User: Which surface does this 66-residue minibinder cover on its target, small ribosomal subunit protein uS17 from the Parcubacteria group?

Target sequence: MPKRELTGIIVSDAADKTVVVQIESLKQHPKYLRRYRSHKKYKAHDEKNEYKKGDLVVILESRPISKDKRWRVVRKVTHT

Starting binder: QSPEEQLRINRQIVDALFDELEYLSDQAERVPDDAIDATNAQIDAVEAAIEAIAAEDDELERRARQ

Backbone model:
């Protein structure tokens, strides 16, 4: 399986070199037609402390950087 | 047990799984940082269970059309 990229909004940047990114998907199941949320948070590594709360970013799955951190921020989405 | 009866039972199970997803997603907003991975894993497992039942239901629907 290729490593996953996820897009979300930074909801916390208080910890050194670490941001918490919230991935929010509002979906409708194509078979059962039930609307549901898939709402997850991820700790992501920000080596240079360059990303701030409110930034829309892409995170990439990586080897665990620490016990709870297996994602890293790869870029900010500035225009879409 | 007939395919039609199993489909009805499976729908009840799937509806309960969707309810659990909503509960887990709501909890995820308030989870402490050290529980993020465990909570995400629970959400992933429930999503996978729904997809497994959907695959079973696809096969049951094929049989019922025979």
């Amino acid at each position: 399986m290729p490593k996953r990229e996820l897009t979300g909004i930074i909801v916390s940047d208080a910890a050194d070199k670490t941001v918490v990114v919230q991935i929010e998907s509002l979906k409708q199941h194509p078979k059962y037609l039930r609307r549901y949320r898939s709402h997850k948070k991820y700790k992501a590594h920000d080596e240079k402390n360059e990303y701030k709360k409110g930034d829309l970013v892409v995170i990439l799955e990586s080897r665990p950087i620490s016990k709870d951190k297996r994602w890293r921020v790869v870029r900010k989405v500035t225009h879409t | 047990q007939s395919p039609e009866e199993q489909l009805r039972i499976n729908r009840q199970i799937v509806d309960a799984l969707f309810d659990e997803l909503e509960y887990l997603s709501d909890q995820a907003e308030r989870v402490p940082d050290d529980a993020i991975d465990a909570t995400n894993a629970q959400i992933d497992a429930v999503e996978a269970a729904i997809e497994a039942i959907a695959a079973e239901d696809d096969e049951l629907e094929r049989r019922a059309r025979q």

Reply: Its two helices cover strands and a loop rich in basic and aromatic side chains. Acidic binder residues pair with target Lys31, Arg34 and Lys40, while hydrophobic ones rest against target Tyr32 and Tyr36. All structures and binding outcomes here are computed, not measured.

User: Is changing binder Asp57 to Asn harmful or helpful to the complex?

Reply: Harmful, by prediction. Asp57, in the second helix, hydrogen-bonds to target Tyr32. The candidate cannot be placed reliably, so its contacts are unknown, but the similar shapes of Asp and Asn suggest that the charged group matters.

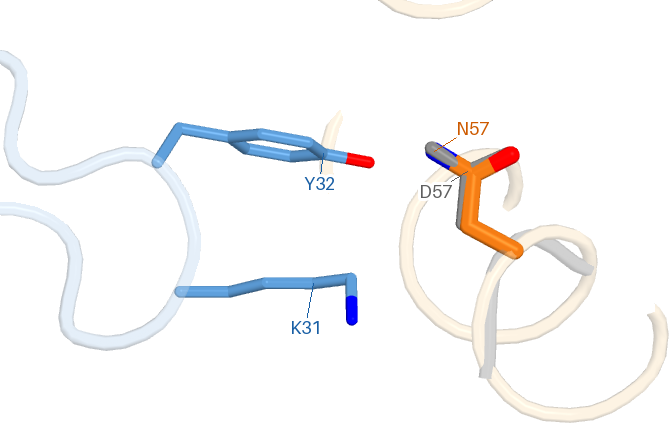
Binder Asp57 to Asn, overlaid on the earlier pose, with the old side chain gray, the new one orange, and target Lys31 and Tyr32 blue. Dashes in these pictures mark polar contacts in a single prediction; the description keeps to bonds found in a majority of the models.

User: Describe how predicted affinity responds to binder Ile43 to Arg.

Reply: It holds steady. Ile43, in the second helix, lies against target Lys40, whereas Arg reaches target His39 and bonds to its backbone. Elsewhere, binder Asp26 gains a salt bridge to target Arg37, but binder Glu47 loses target Ser38 and Lys40. These shifts may cancel, and the starting design remains the incumbent.

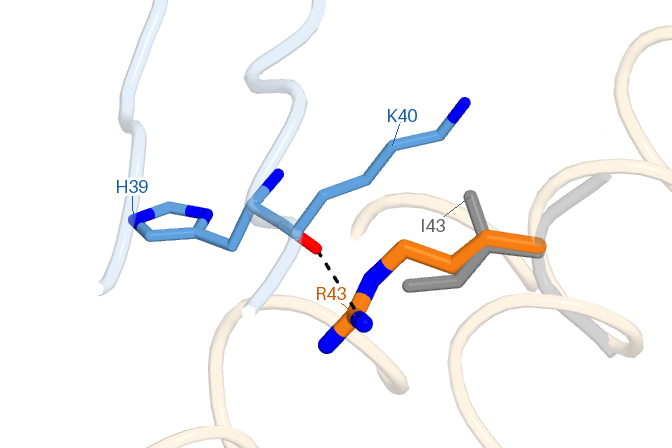
Binder Ile43 to Arg near target His39 and Lys40, with the old binder overlaid on the new pose.

User: Might binder Asp57 to Ile be expected to bind more poorly, or at least as well?

Reply: Far poorer binding is expected, and no dependable arrangement emerges. Ile has no side-chain group that can hydrogen-bond to target Tyr32, which may be why it fares worse than Asn.

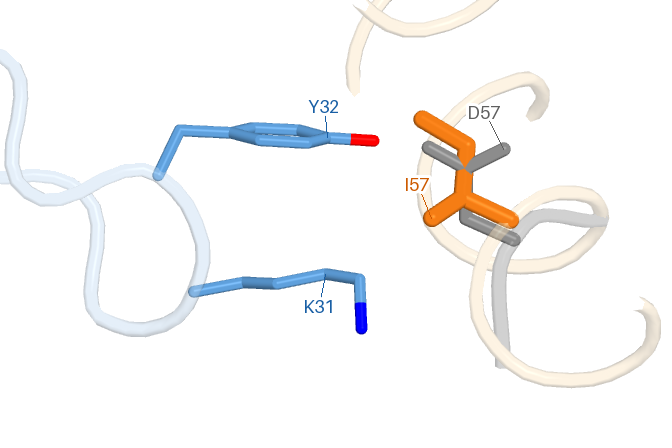
Binder Asp57 to Ile, overlaid on the earlier pose beside target Lys31 and Tyr32.

User: True or false: binder Glu22 to Asp alters binding very little.

Reply: False; predicted binding improves. Glu22, in the first helix, only grazes target Arg37. Asp forms salt bridges with target Arg34 and Arg37 and bonds to the Arg37 backbone, although binder Glu47 loses its bridge to target Lys40. The shorter side chain apparently positions its charge better. This candidate becomes the incumbent.

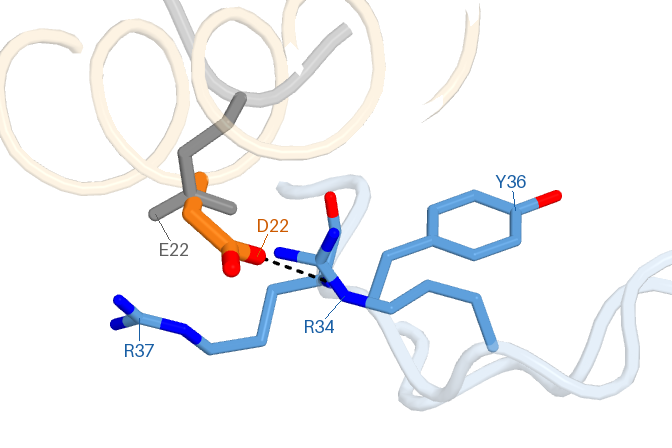
Binder Glu22 to Asp beside target Arg34, Tyr36 and Arg37.

User: Does binder Ile50 to Leu help or harm?

Reply: Neither; it is modelled as roughly neutral and is not kept. Ile50, in the second helix, rests on target Tyr32, while Leu makes no lasting contact, suggesting that this particular contact contributes little.

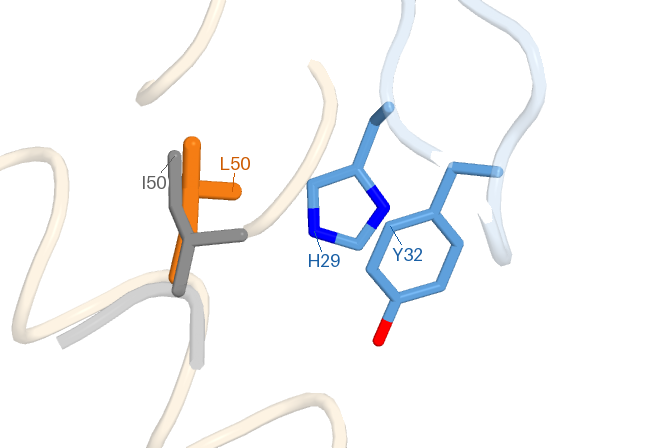
Binder Ile50 to Leu beside target His29 and Tyr32.

User: What happens to affinity with binder Asp22 to Arg, Ser25 to Ala and Glu51 to Asp?

Reply: Predicted affinity rises, and all three are carried forward. Arg22 gives up the salt bridges and sits near the like charge of target Arg34. Ala25 loses the serine hydroxyl but still fits against target Arg37 and His39, and Asp51 preserves the hydrogen bond to target His29. Binder Ala28 and Glu47 gain contact with target His39 and Tyr36, respectively. A closer fit may outweigh the repulsion, but no single change can take the credit.

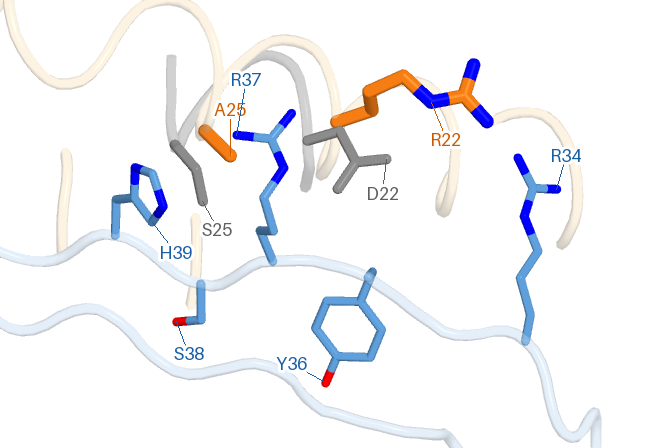
Binder Ser25 to Ala and Asp22 to Arg beside target Arg34, Tyr36, Arg37, Ser38 and His39.

User: Should binder Ala25 to Gln bind better, similarly or more poorly?

Reply: Poorer binding is expected. In the first helix, Gln trades alanine's packing against target Arg37 and His39 for contact with Ser38, while bonding to the His39 backbone. Binder Ala28, Ile43 and Glu47 also lose packing, so the longer side chain may wedge the surfaces apart.

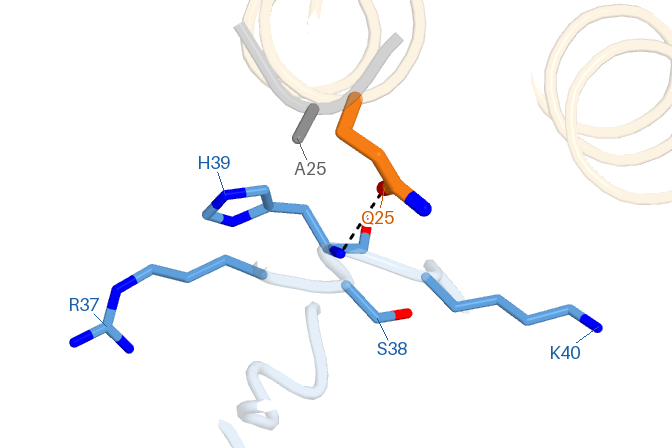
Binder Ala25 to Gln beside target Arg37, Ser38, His39 and Lys40.

User: True or false: binder Asp19 to Gln, Ala54 to Gln and Glu61 to Asp together make little difference.

Reply: False; predicted binding deteriorates sharply. Gln19 loses the salt bridge to target Arg34, while Asp61 keeps the one to target Lys31. Gln54 spreads from target Tyr32 onto His29 and Lys31, but binder Asp51 and Glu47 lose their holds on target His29 and Tyr36. Lost charge and crowding are both plausible causes.

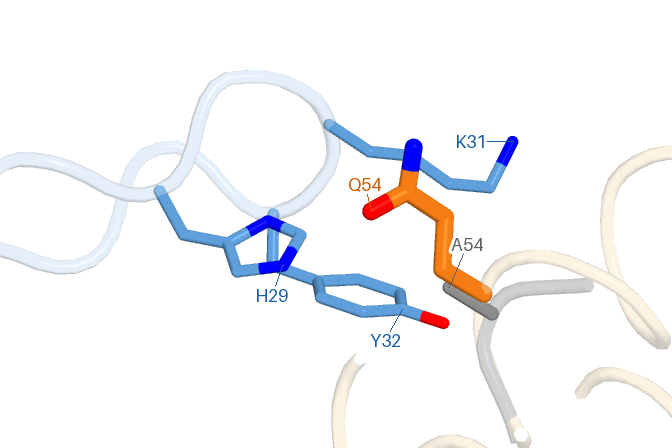
Binder Ala54 to Gln beside target His29, Lys31 and Tyr32.

User: Are binder Val14 to Leu, Ala28 to Tyr and Ile50 to Trp harmful or helpful?

Reply: Very harmful, in the prediction, with no trustworthy placement. In the incumbent, Val14 and Ile50 meet target Tyr32, and Ala28 meets target His39. Each replacement is larger, so crowding is plausible, though it cannot be assigned to one position.

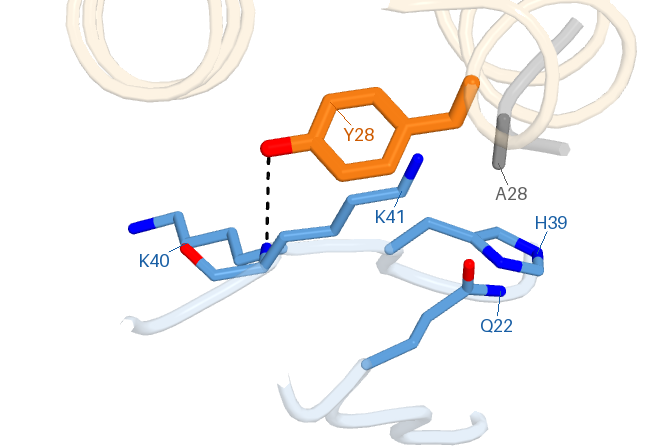
Binder Ala28 to Tyr beside target Gln22, His39, Lys40 and Lys41.

User: Describe the effect of binder Val31 to Gln.

Reply: Predicted affinity falls. This residue, in the loop between the helices, bonds to target Lys41 through its backbone either way. Binder Glu47 no longer leans on target Tyr36, but the local contacts do not explain the decline.

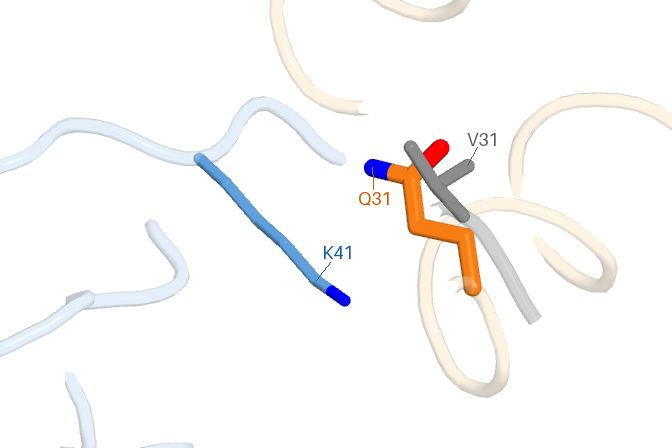
Binder Val31 to Gln beside target Lys41.

User: Might binder Phe18 to Lys, Ile50 to Val and Ala54 to Arg shift binding either way?

Reply: Yes, much poorer binding is expected, and the candidate's position is uncertain. Phe18 nestles among target His29, Tyr32, Arg34 and Tyr36, with binder Ile50 and Ala54 also against Tyr32. Together the changes remove hydrophobic surface and add positive charge at a basic patch, probably a poor match.

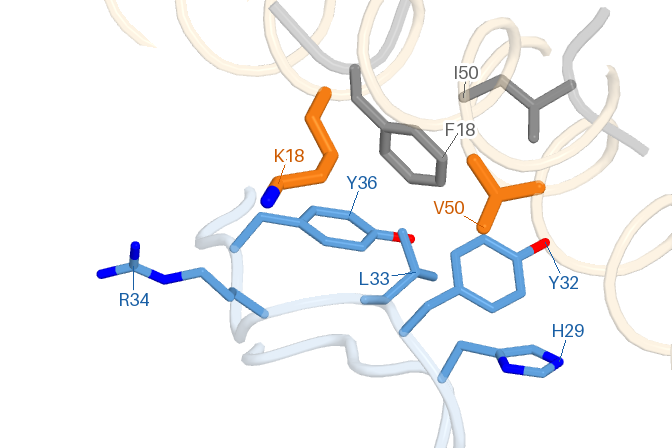
Binder Phe18 to Lys and Ile50 to Val beside target His29, Tyr32, Arg34 and Tyr36.

User: True or false: binder Ala28 to Val leaves binding much as it is.

Reply: False; predicted binding improves greatly. Near the end of the first helix, Ala28 packs only against target His39. Val also reaches target Gln22 and Lys40 and retains the backbone bond to Lys41, so its branched side chain seems to fill spare room. Binder Glu47 moves its hydrogen bond from target Tyr36 to Ser38. This candidate is now the incumbent.

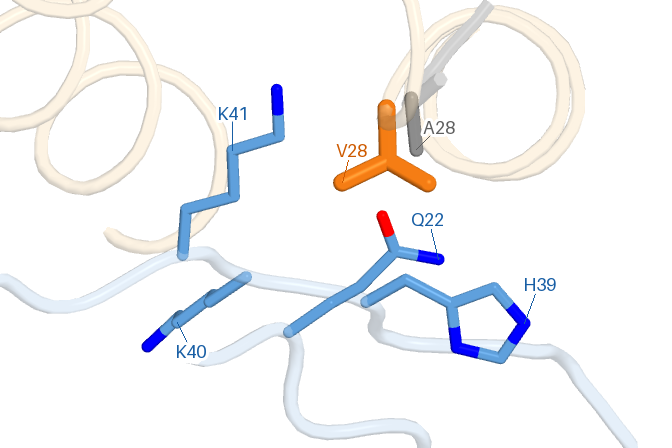
Binder Ala28 to Val beside target Gln22, His39, Lys40 and Lys41.

User: Do binder Arg22 to Lys, Asp44 to Thr and Glu61 to Ile help or harm?

Reply: They are predicted to harm. Lys22 still faces a like charge, now target Arg37. Thr44 reduces the salt bridge with target Lys40 to a hydrogen bond, and Ile61 gives up the bridge to target Lys31. A new bridge from binder Asp37 to target Arg70 apparently does not compensate.

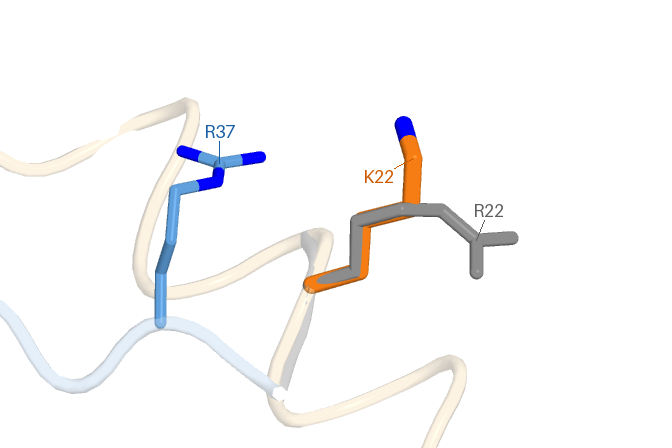
Binder Arg22 to Lys beside target Arg37.

User: How does affinity respond to binder Val14 to Phe, Leu21 to Glu and Ile36 to Gln?

Reply: Predicted affinity falls steeply, with no reliable model of the complex. Val14 ordinarily touches target Tyr32, Leu21 touches target Tyr36, and Ile36 lies against target Val20, Lys41 and Lys43. Added bulk at the first site or polarity at the others could spoil this packing.

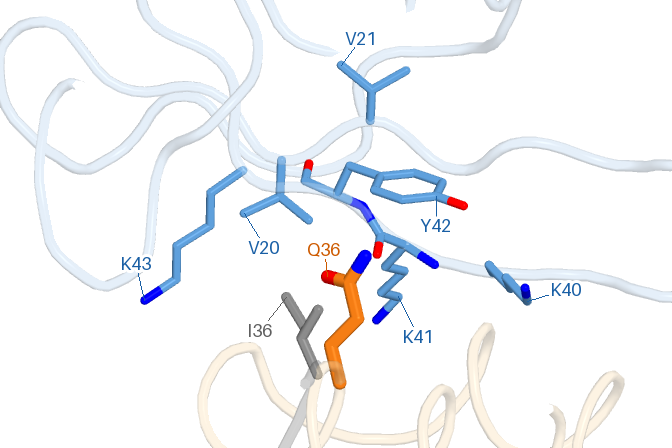
Binder Ile36 to Gln, overlaid on the earlier pose near target Val20, Lys41 and Lys43.

User: Would binder Ala54 to Pro be expected to weaken binding or strengthen it?

Reply: Far weaker binding is expected. Ala54 sits against target Lys31 and Tyr32 and bonds to Tyr32 through its backbone, whereas Pro hardly reaches either. Binder Asp57 and Glu61 lose their links to that loop too, although the backbone of binder Ile53 gains some. Proline lacks an amide hydrogen and may distort the second helix.

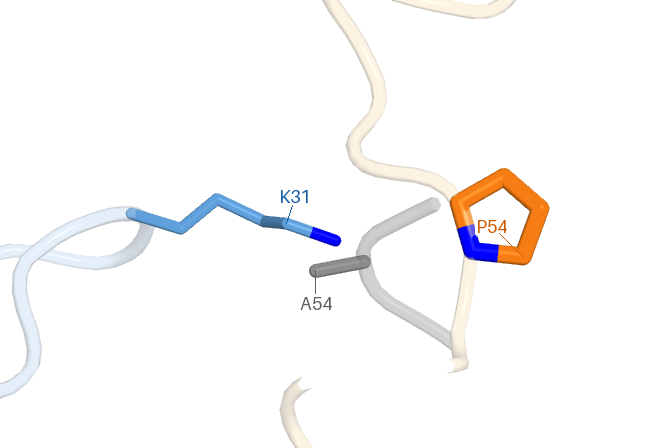
Binder Ala54 to Pro near target Lys31, with the old binder overlaid on the new pose.

User: True or false: binder Glu29 to Phe, Asp33 to Pro and Asp51 to Glu have little effect.

Reply: False; modelled binding deteriorates greatly. Phe29 loses a backbone bond to target Lys41 and settles on target Gln22 and His39, while binder Val28 leaves Gln22. Pro33 loses only faint contacts, and Glu51 still bonds to target His29. Binder Ala25 and Asp26 also lose target Arg37, so the first helix may shift, though the responsible change is unclear.

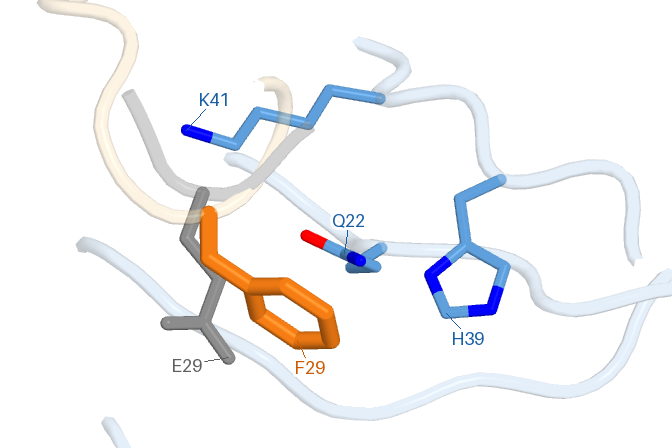
Binder Glu29 to Phe beside target Gln22, His39 and Lys41.

User: Is binder Ile53 to Thr harmful or helpful?

Reply: Neither; the prediction is about level, and the incumbent stays. Both side chains merely brush target Tyr32 from the second helix, which probably explains the tolerance.

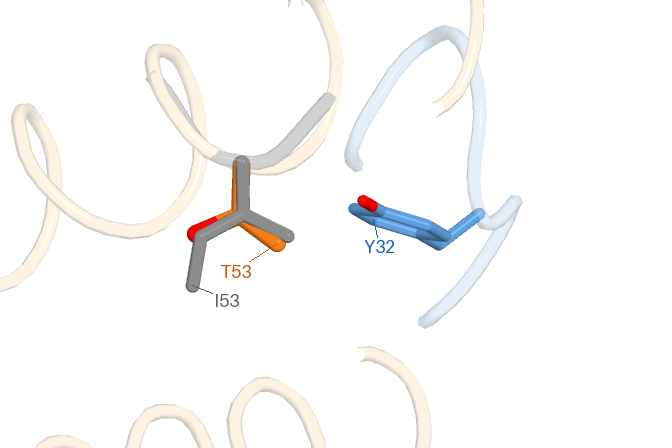
Binder Ile53 to Thr beside target Tyr32.

User: Describe the effect of binder Glu4 to Arg, Val28 to Ala and Pro32 to Ser.

Reply: Predicted affinity drops greatly. Positions 4 and 32 have no persistent target contact before or after. Ala28 keeps target His39 but loses Gln22, Lys40 and the backbone bond to Lys41. Given the earlier comparison of Ala and Val alone, this reversal is probably the main cause.

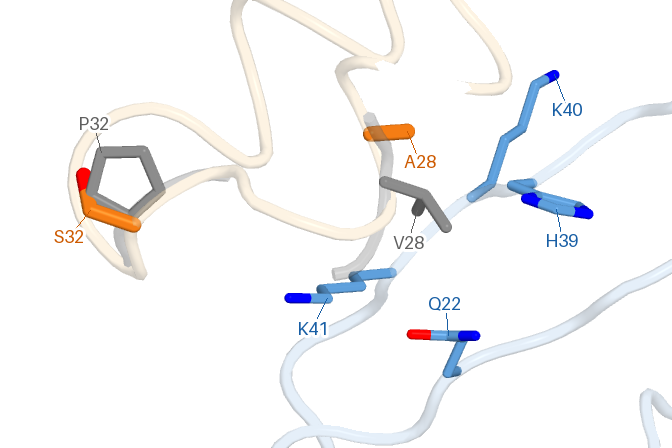
Binder Val28 to Ala and Pro32 to Ser, with target Gln22, His39, Lys40 and Lys41.

User: Which candidate ranks best overall, and what does this target want from a binder?

Reply: The best is the incumbent carrying Glu22 to Arg, Ser25 to Ala, Ala28 to Val and Glu51 to Asp. It is predicted to bind far better than the starting design, with a confidently modelled interface.

Its sequence: QSPEEQLRINRQIVDALFDELRYLADQVERVPDDAIDATNAQIDAVEAAIDAIAAEDDELERRARQ

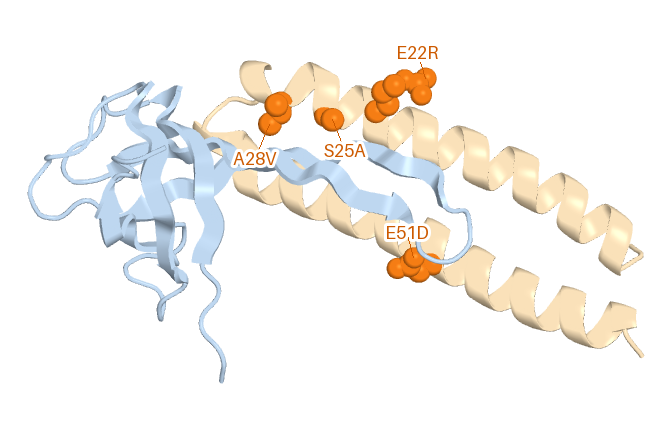
The whole complex, with the target pale blue, the binder pale orange and the side chains that differ from the start as orange spheres.

The predictions favor compact binder side chains beside target His39: Val over Ala at position 28, the clearest gain, and Ala over Gln at 25. They also favor keeping hydrophobic Val14, Phe18 and Leu21 against the target's tyrosines and Ile36 against target Val20, although that evidence comes from grouped changes.

Around this packing, they favor acidic binder residues: Asp57 for target Tyr32 and, less certainly, Asp44 and Glu61 for target Lys40 and Lys31. Charge matching is not the whole story, since Asp beats Glu at binder position 22, yet Arg arrives there within an improved combination.

Binder position 54 appears best kept as a small, helix-friendly Ala and position 31 as Val, while 50 tolerates Leu and 53 tolerates Thr. The predictions argue against proline at 54, removing the carboxylate at 57, and combinations that crowd the close-fitting sites or put charge into the hydrophobic patch.